# Side-chain swaps in a minibinder for a DUF4878 protein

The target was a DUF4878 domain-containing protein from Parasphingopyxis: MKSLFKFFAPVLFAVAAACSGGGGGGPGDVVEDFNMALAEGDVDAAIEHIQPSQRDAVRPKLEMVAPMAASQLEAQGGIDSIEVTNEEISEDGNTATVSYTVTFGNGETSEDQDTLTMVDGTWYVGMEG

The starting binder had 63 residues: NPFFAFPVPKNPEEQEAFLKALLRLLKKLADDDPADRPIIEQLEKFVERILEVVIRELERERQ

The site combined a hydrophobic patch (target Leu38, Leu62, Val65, Met68) with polar surroundings: Lys61, Gln72, Gln76 and an acidic strand carrying Glu108, Asp112 and Asp114. The binder's first helix lay along the target's helical stretch from Met64 to Gln76, while its second reached both patch and strand.

Every structure and outcome here was computed, and binding was never measured. Each design was made from the best design so far, and its swaps were kept only if it ranked higher.

## 1. Valine 53 to tryptophan

Val53, in the binder's second helix, rested against target Gln76, Phe104 and Glu108. With tryptophan, the design ranked worse. The ring reached target Leu73, Gly77 and Asn106 but left Glu108, and binder Glu52 lost its hydrogen bond to target Ser110. The bulk may have nudged the helix off the strand.

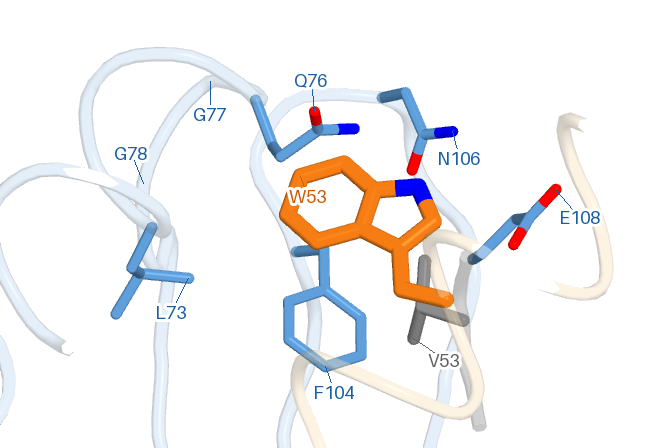
Valine 53 (gray) to tryptophan (orange), with target residues including Gln76, Phe104 and Glu108 in blue. The close-ups each come from a single predicted structure, whose polar contacts are dashed; some don't hold up in repeat predictions, and the text doesn't count them.

## 2. Phenylalanine 4 to lysine, leucine 43 to phenylalanine

Phe4, in the binder's opening loop, grazed target Met68, while second-helix Leu43 touched target Leu38 and Leu62. Predicted affinity hardly moved. Lys4 only brushed target Glu74, and Phe43 kept Leu62 alone, so neither found a substantial new contact.

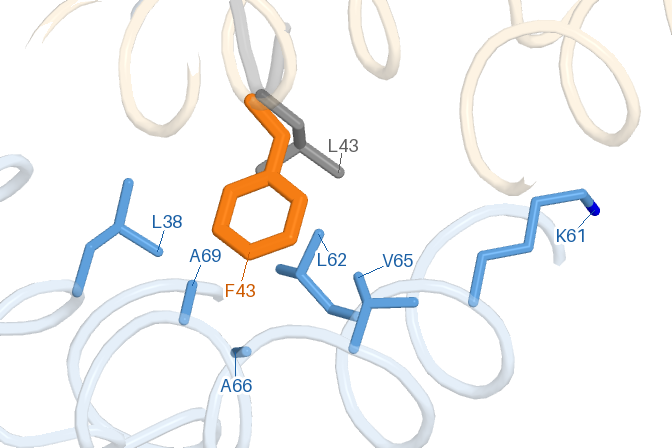
Leucine 43 to phenylalanine, near target Leu38, Leu62 and Val65.

## 3. Aspartate 36 to leucine, leucine 43 to glycine

Asp36, between the binder's helices, formed a salt bridge with target Lys61, and Leu43 sat in the hydrophobic patch. The design ranked about the same. Gly43 had no lasting contact, but Leu36 lay against target Gln54, Ala57, Val58 and Lys61, perhaps offsetting the losses.

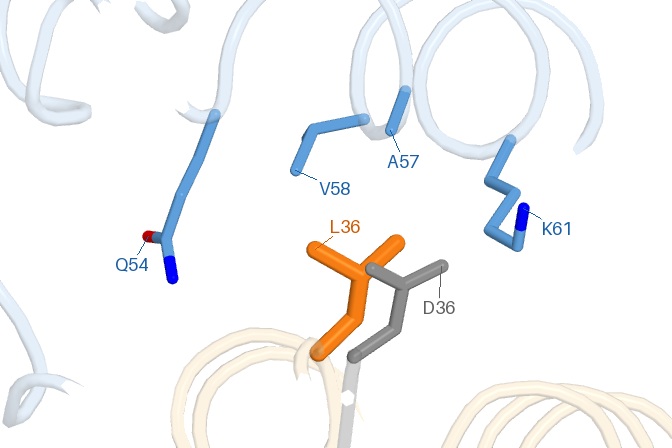
Aspartate 36 to leucine, with target Gln54, Ala57, Val58 and Lys61.

## 4. Aspartate 33 to glutamate

Asp33, in the same connecting loop, scarcely reached target Lys61. Lengthening it left predicted binding much as it was. Glu33 made a salt bridge to that lysine, which may have added little because binder Asp36 already supplied one.

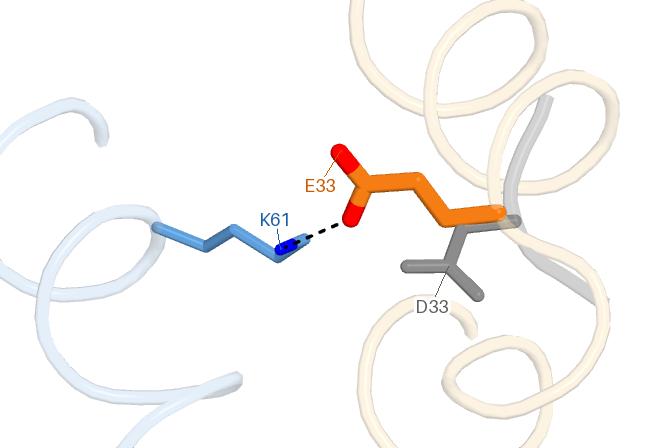
Aspartate 33 to glutamate, beside target Lys61.

## 5. Alanine 35 to proline

Binder Ala35, also in that loop, skimmed target Gly129. The ranking held steady. Proline made the same glancing contact, and the loop apparently tolerated its rigid ring.

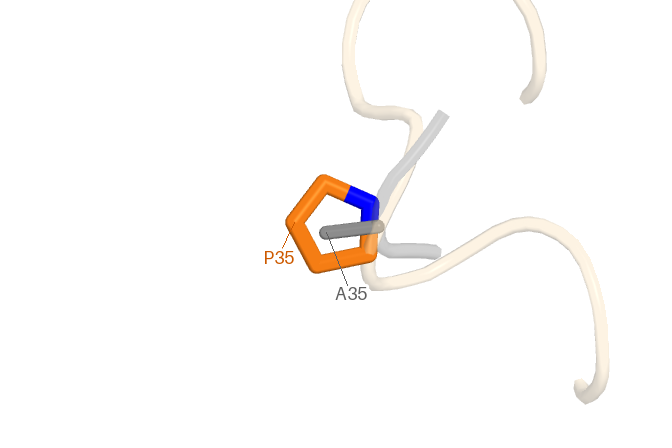
Alanine 35 to proline, with no target residue near enough to draw.

## 6. Leucine 19 to alanine

Leu19, in the binder's first helix, leaned on target Gln72. Predicted affinity increased with alanine, and this became the best design so far. A backbone hydrogen bond now joined Ala19 and Gln72. Binder Phe6 also settled onto target Pro67 and Met68, gaining a backbone hydrogen bond with Ser71. The smaller side chain probably let helix and loop sit closer to the target.

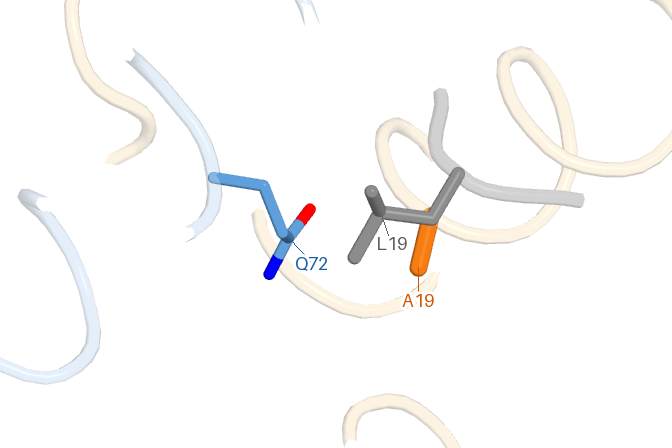
Leucine 19 to alanine, beside target Gln72.

## 7. Leucine 29 to proline, isoleucine 50 to methionine

First-helix Leu29 touched target Met64 and shared a backbone hydrogen bond with Lys61. Second-helix Ile50 met target Gln72, Leu73, Gln76 and Phe104. The pair ranked far worse. The binder shifted, Pro29 lost contact, and Met50 lay against target Leu38, Ala39, Ala69 and Leu73. Proline disrupts helices, making it a plausible cause, though neither swap was tried alone.

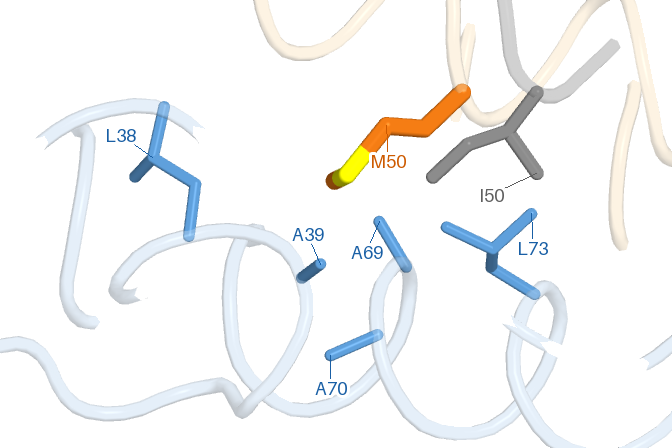
Isoleucine 50 to methionine, with the old binder overlaid on the new pose, near target Leu38, Ala69 and Leu73.

## 8. Aspartate 36 to asparagine

Binder Asp36 touched target Val58 and paired with Lys61. The neutral amide was predicted to impair binding. Asn36 only grazed target Gln54 and Ala57, and binder Asp32 lost its own bridge to Lys61, although Asp33 gained one. Unlike the earlier leucine, asparagine seemingly gave up the charge without adding packing in return.

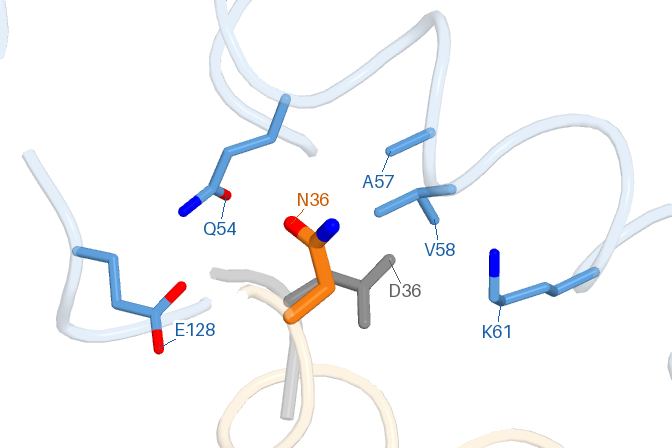
Aspartate 36 to asparagine, near target Gln54, Ala57, Val58 and Lys61.

## 9. Valine 8 to asparagine, glutamine 42 to arginine

Val8, in the opening loop, rested on target Glu74 and Ala75, and second-helix Gln42 on target Asp114. Together the swaps ranked lower. Arg42 formed a salt bridge with Asp114 and reached target Phe34 and Asn35. Asn8, however, barely met target Ser71, and binder Phe6 lost its hydrogen bond there, suggesting a loosened loop.

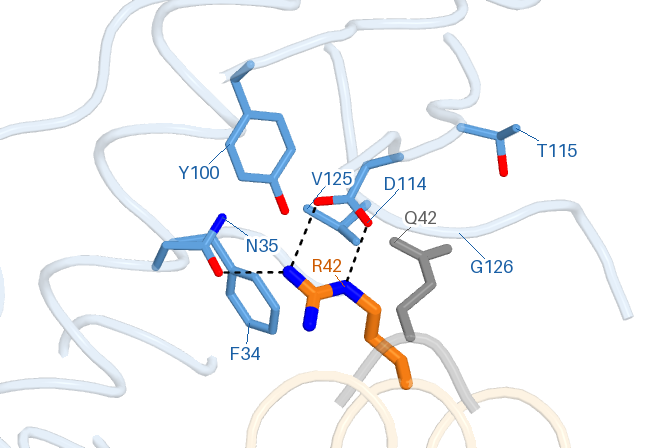
Glutamine 42 to arginine, near target Phe34, Asn35 and Asp114.

## 10. Glutamine 42 to arginine

This time binder Gln42, lying against target Asp114, was swapped alone. The design ranked higher, and Arg42 was carried forward with Ala19. Arginine again paired with Asp114, hydrogen-bonded to target Asn35 and lay against Phe34. Its reach and positive charge appear to suit this end of the acidic strand. The comparison also points to Asn8 as the previous design's liability.

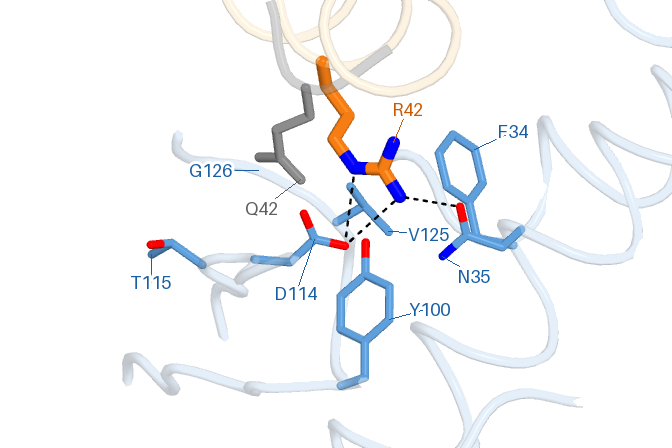
Glutamine 42 to arginine, with target Phe34, Asn35, Tyr100 and Asp114.

## 11. Leucine 29 to phenylalanine

Binder Leu29 contacted target Lys61 and Met64. Predicted affinity was essentially unchanged. Phe29 kept both contacts and the backbone hydrogen bond while adding target Val65, so leucine probably already covered what mattered here.

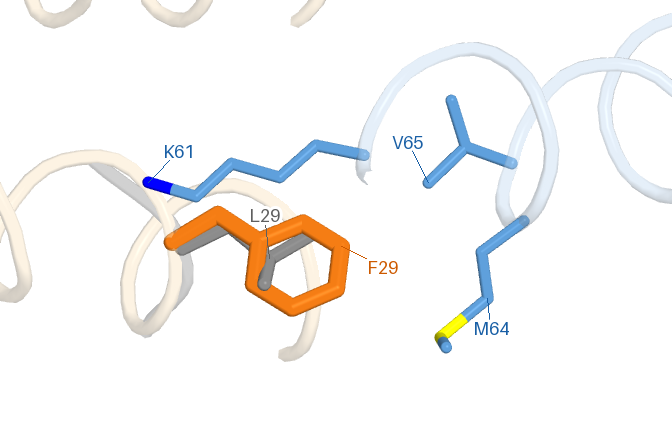
Leucine 29 to phenylalanine, with target Lys61, Met64 and Val65.

## 12. Valine 8 to threonine, phenylalanine 46 to asparagine

Binder Val8 touched target Glu74 and Ala75, while second-helix Phe46 lay on target Asn35 and Leu38. Predicted affinity decreased sharply. Thr8 kept only Ala75, Asn46 found no stable partner, and binder Phe6 lost its bond to target Ser71. Removing an aromatic ring from the hydrophobic patch was probably costly, but the loop swap may share the blame.

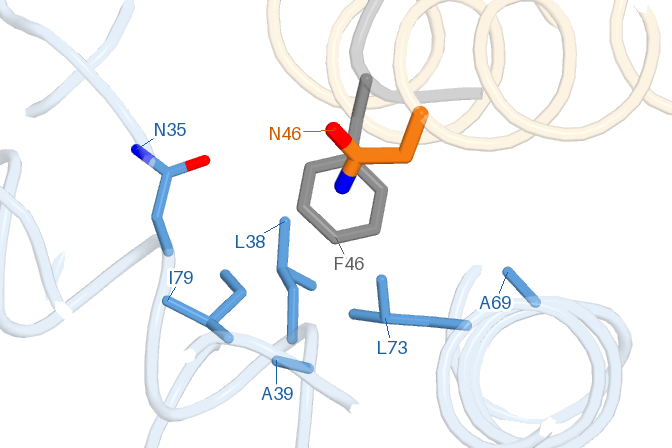
Phenylalanine 46 to asparagine, near target Asn35, Leu38 and Ala69.

## 13. Arginine 42 to lysine, arginine 60 to methionine

These second-helix arginines formed salt bridges at opposite ends of the target strand, Arg42 with Asp114 and Arg60 with Glu108. The design ranked much lower. Lys42 kept its bridge but lost target Phe34 and Asn35, and Met60 made no lasting contact. Either loss could have contributed.

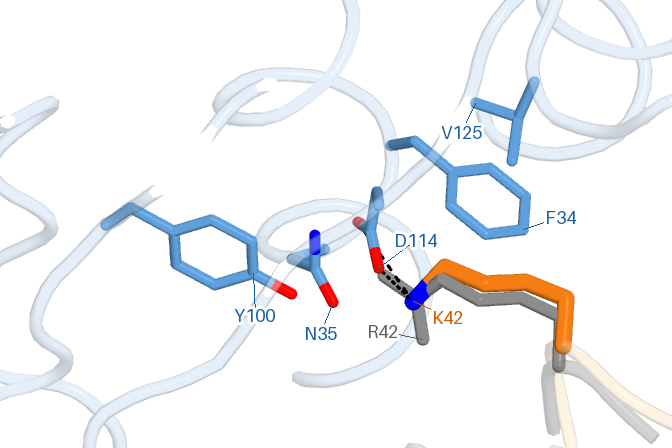
Arginine 42 to lysine, near target Phe34, Asn35, Asp114 and Val125.

## 14. Leucine 43 to tryptophan, isoleucine 50 to alanine

Binder Leu43 touched target Leu38 and Leu62, and binder Ile50 met target Gln72, Leu73 and Gln76. The swaps were predicted to impair binding severely. Trp43 added target Val65, Ala66 and Ala69, while binder Leu22 and Leu25 lost Val65. Ala50 retained only Gln76. Tryptophan may have crowded out the first helix, alanine may have left a hollow, or both.

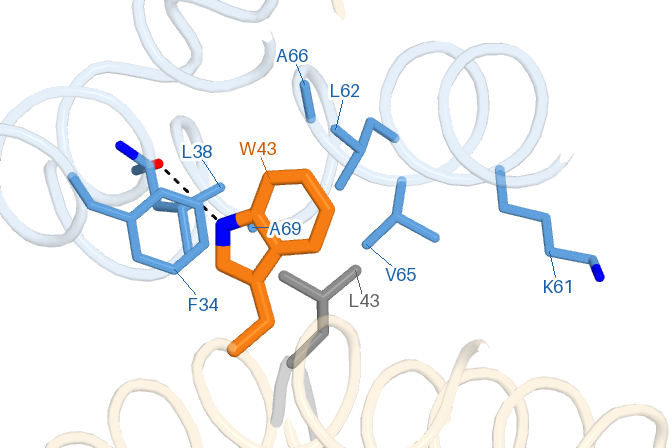
Leucine 43 to tryptophan, among target Leu38, Leu62, Val65 and Ala69.

## 15. Proline 9 to phenylalanine

Pro9, in the opening loop, nestled against target Gln72 and Ala75. With phenylalanine, the design ranked far worse. The ring only skimmed those residues, and binder Leu25 and Leu29 lost contacts farther away. It may have been too bulky to fit without disturbing the first helix.

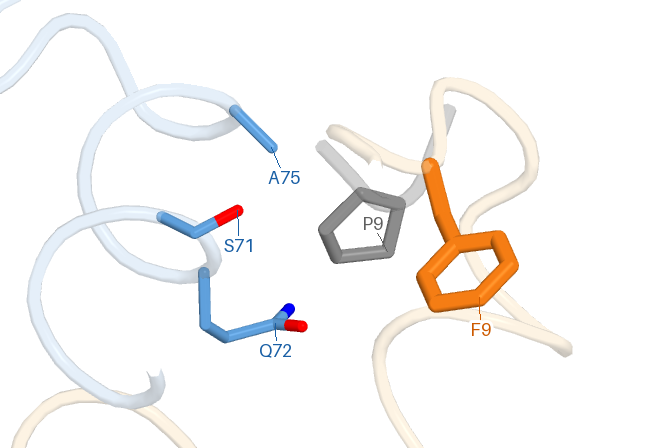
Proline 9 to phenylalanine, near target Ser71, Gln72 and Ala75.

## 16. Phenylalanine 6 to glutamine, isoleucine 39 to leucine

Binder Phe6 covered target Pro67 and Met68 and hydrogen-bonded to Ser71, while second-helix Ile39 touched target Ile50 and Val58. Predicted affinity decreased. Leu39 kept both partners and added target Gln54, whereas Gln6 merely brushed Met68. The missing ring seems the likelier cause, though the swaps were not separated.

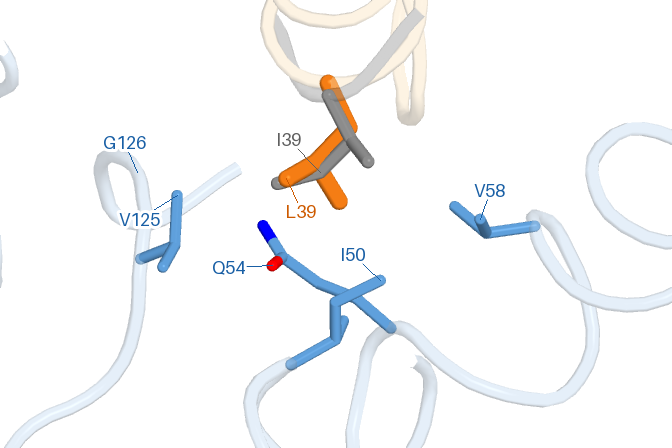
Isoleucine 39 to leucine, with target Ile50, Gln54 and Val58.

## 17. Glutamine 15 to threonine

First-helix Gln15 touched target Ala75 and shared hydrogen bonds with Gln72 and Gln76. A large decrease in predicted affinity followed. Thr15 barely reached Gln72, and binder Phe6 and Val8 lost contacts too. Threonine was probably too short to maintain bonds that also steadied the nearby loop.

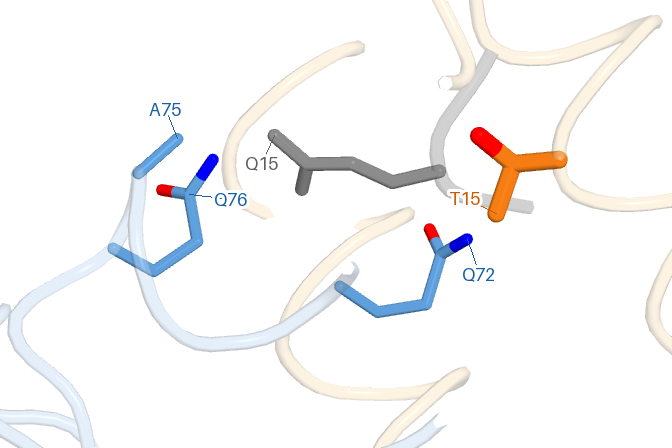
Glutamine 15 to threonine, near target Gln72, Ala75 and Gln76.

## 18. Proline 9 to glycine, proline 38 to glutamine

Binder Pro9 rested on target Gln72 and Ala75, while Pro38, early in the second helix, had no regular partner. The pair was predicted to improve binding, and both swaps were kept. Gln38 reached target Gly126 and Met127, hydrogen-bonding to the latter's backbone. Gly9 lost contact, and binder Val8 moved onto target Ser71 and Gln72. The gain could reflect the new bond, a more adaptable loop, or both.

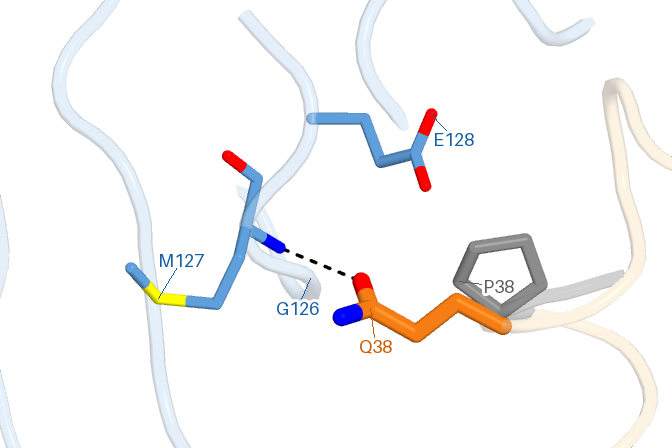
Proline 38 to glutamine, beside target Gly126, Met127 and Glu128.

## 19. Phenylalanine 18 to tryptophan

First-helix Phe18 lay against target Met68 and Gln72. The tryptophan design ranked far lower. Trp18 touched the same two residues, so its own contacts do not explain the drop. Binder Ala19 lost its hydrogen bond to Gln72, hinting that the larger ring pushed the helix outward.

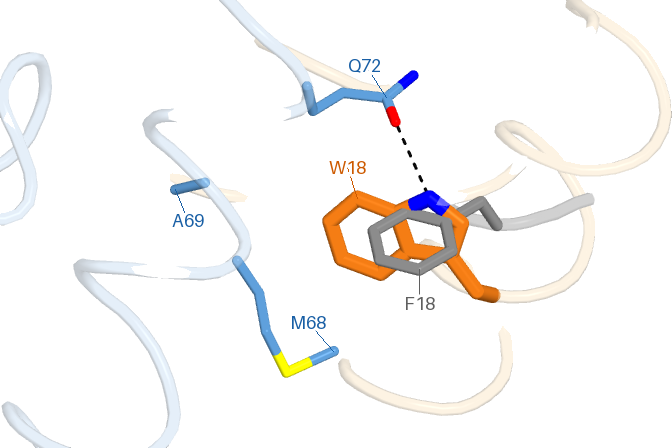
Phenylalanine 18 to tryptophan, with target Met68, Ala69 and Gln72.

## The final design

Design 18 was the best overall and ranked far better than the start. It carried leucine 19 to alanine, glutamine 42 to arginine, proline 9 to glycine and proline 38 to glutamine.

Its sequence was: NPFFAFPVGKNPEEQEAFAKALLRLLKKLADDDPADRQIIERLEKFVERILEVVIRELERERQ

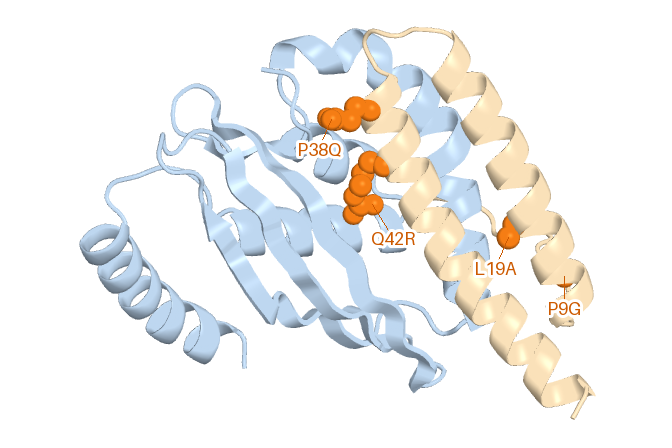
The final complex, with the target pale blue, the binder pale orange and the changed side chains as orange spheres.

## What this target wants

The predictions favor a hydrophobic center, with binder Phe18, Leu22, Leu43, Phe46 and Ile50 covering the target's helices, though position 43 tolerated both phenylalanine and glycine in paired swaps. Complementary charges flank it: binder Arg42, Lys45, Arg49, Arg56 and Arg60 along the acidic strand, and Asp32 and Asp36 beside target Lys61.

Around target Gln72, they favor a close fit, with a small residue at binder position 19, a long hydrogen-bonding one at 15, and nonpolar Phe6 and Val8 in the loop. Gly9 and Gln38 were favored as a pair.

They disfavor tryptophan at binder positions 18 and 53, phenylalanine at 9, threonine at 15 and asparagine at 8 or 36. Paired swaps also cast doubt on proline at 29, polar residues at 6 or 46, tryptophan at 43 with alanine at 50, and replacing Arg42 and Arg60 together. Extra bulk at this site was generally a poor trade when it cost neighboring hydrogen bonds.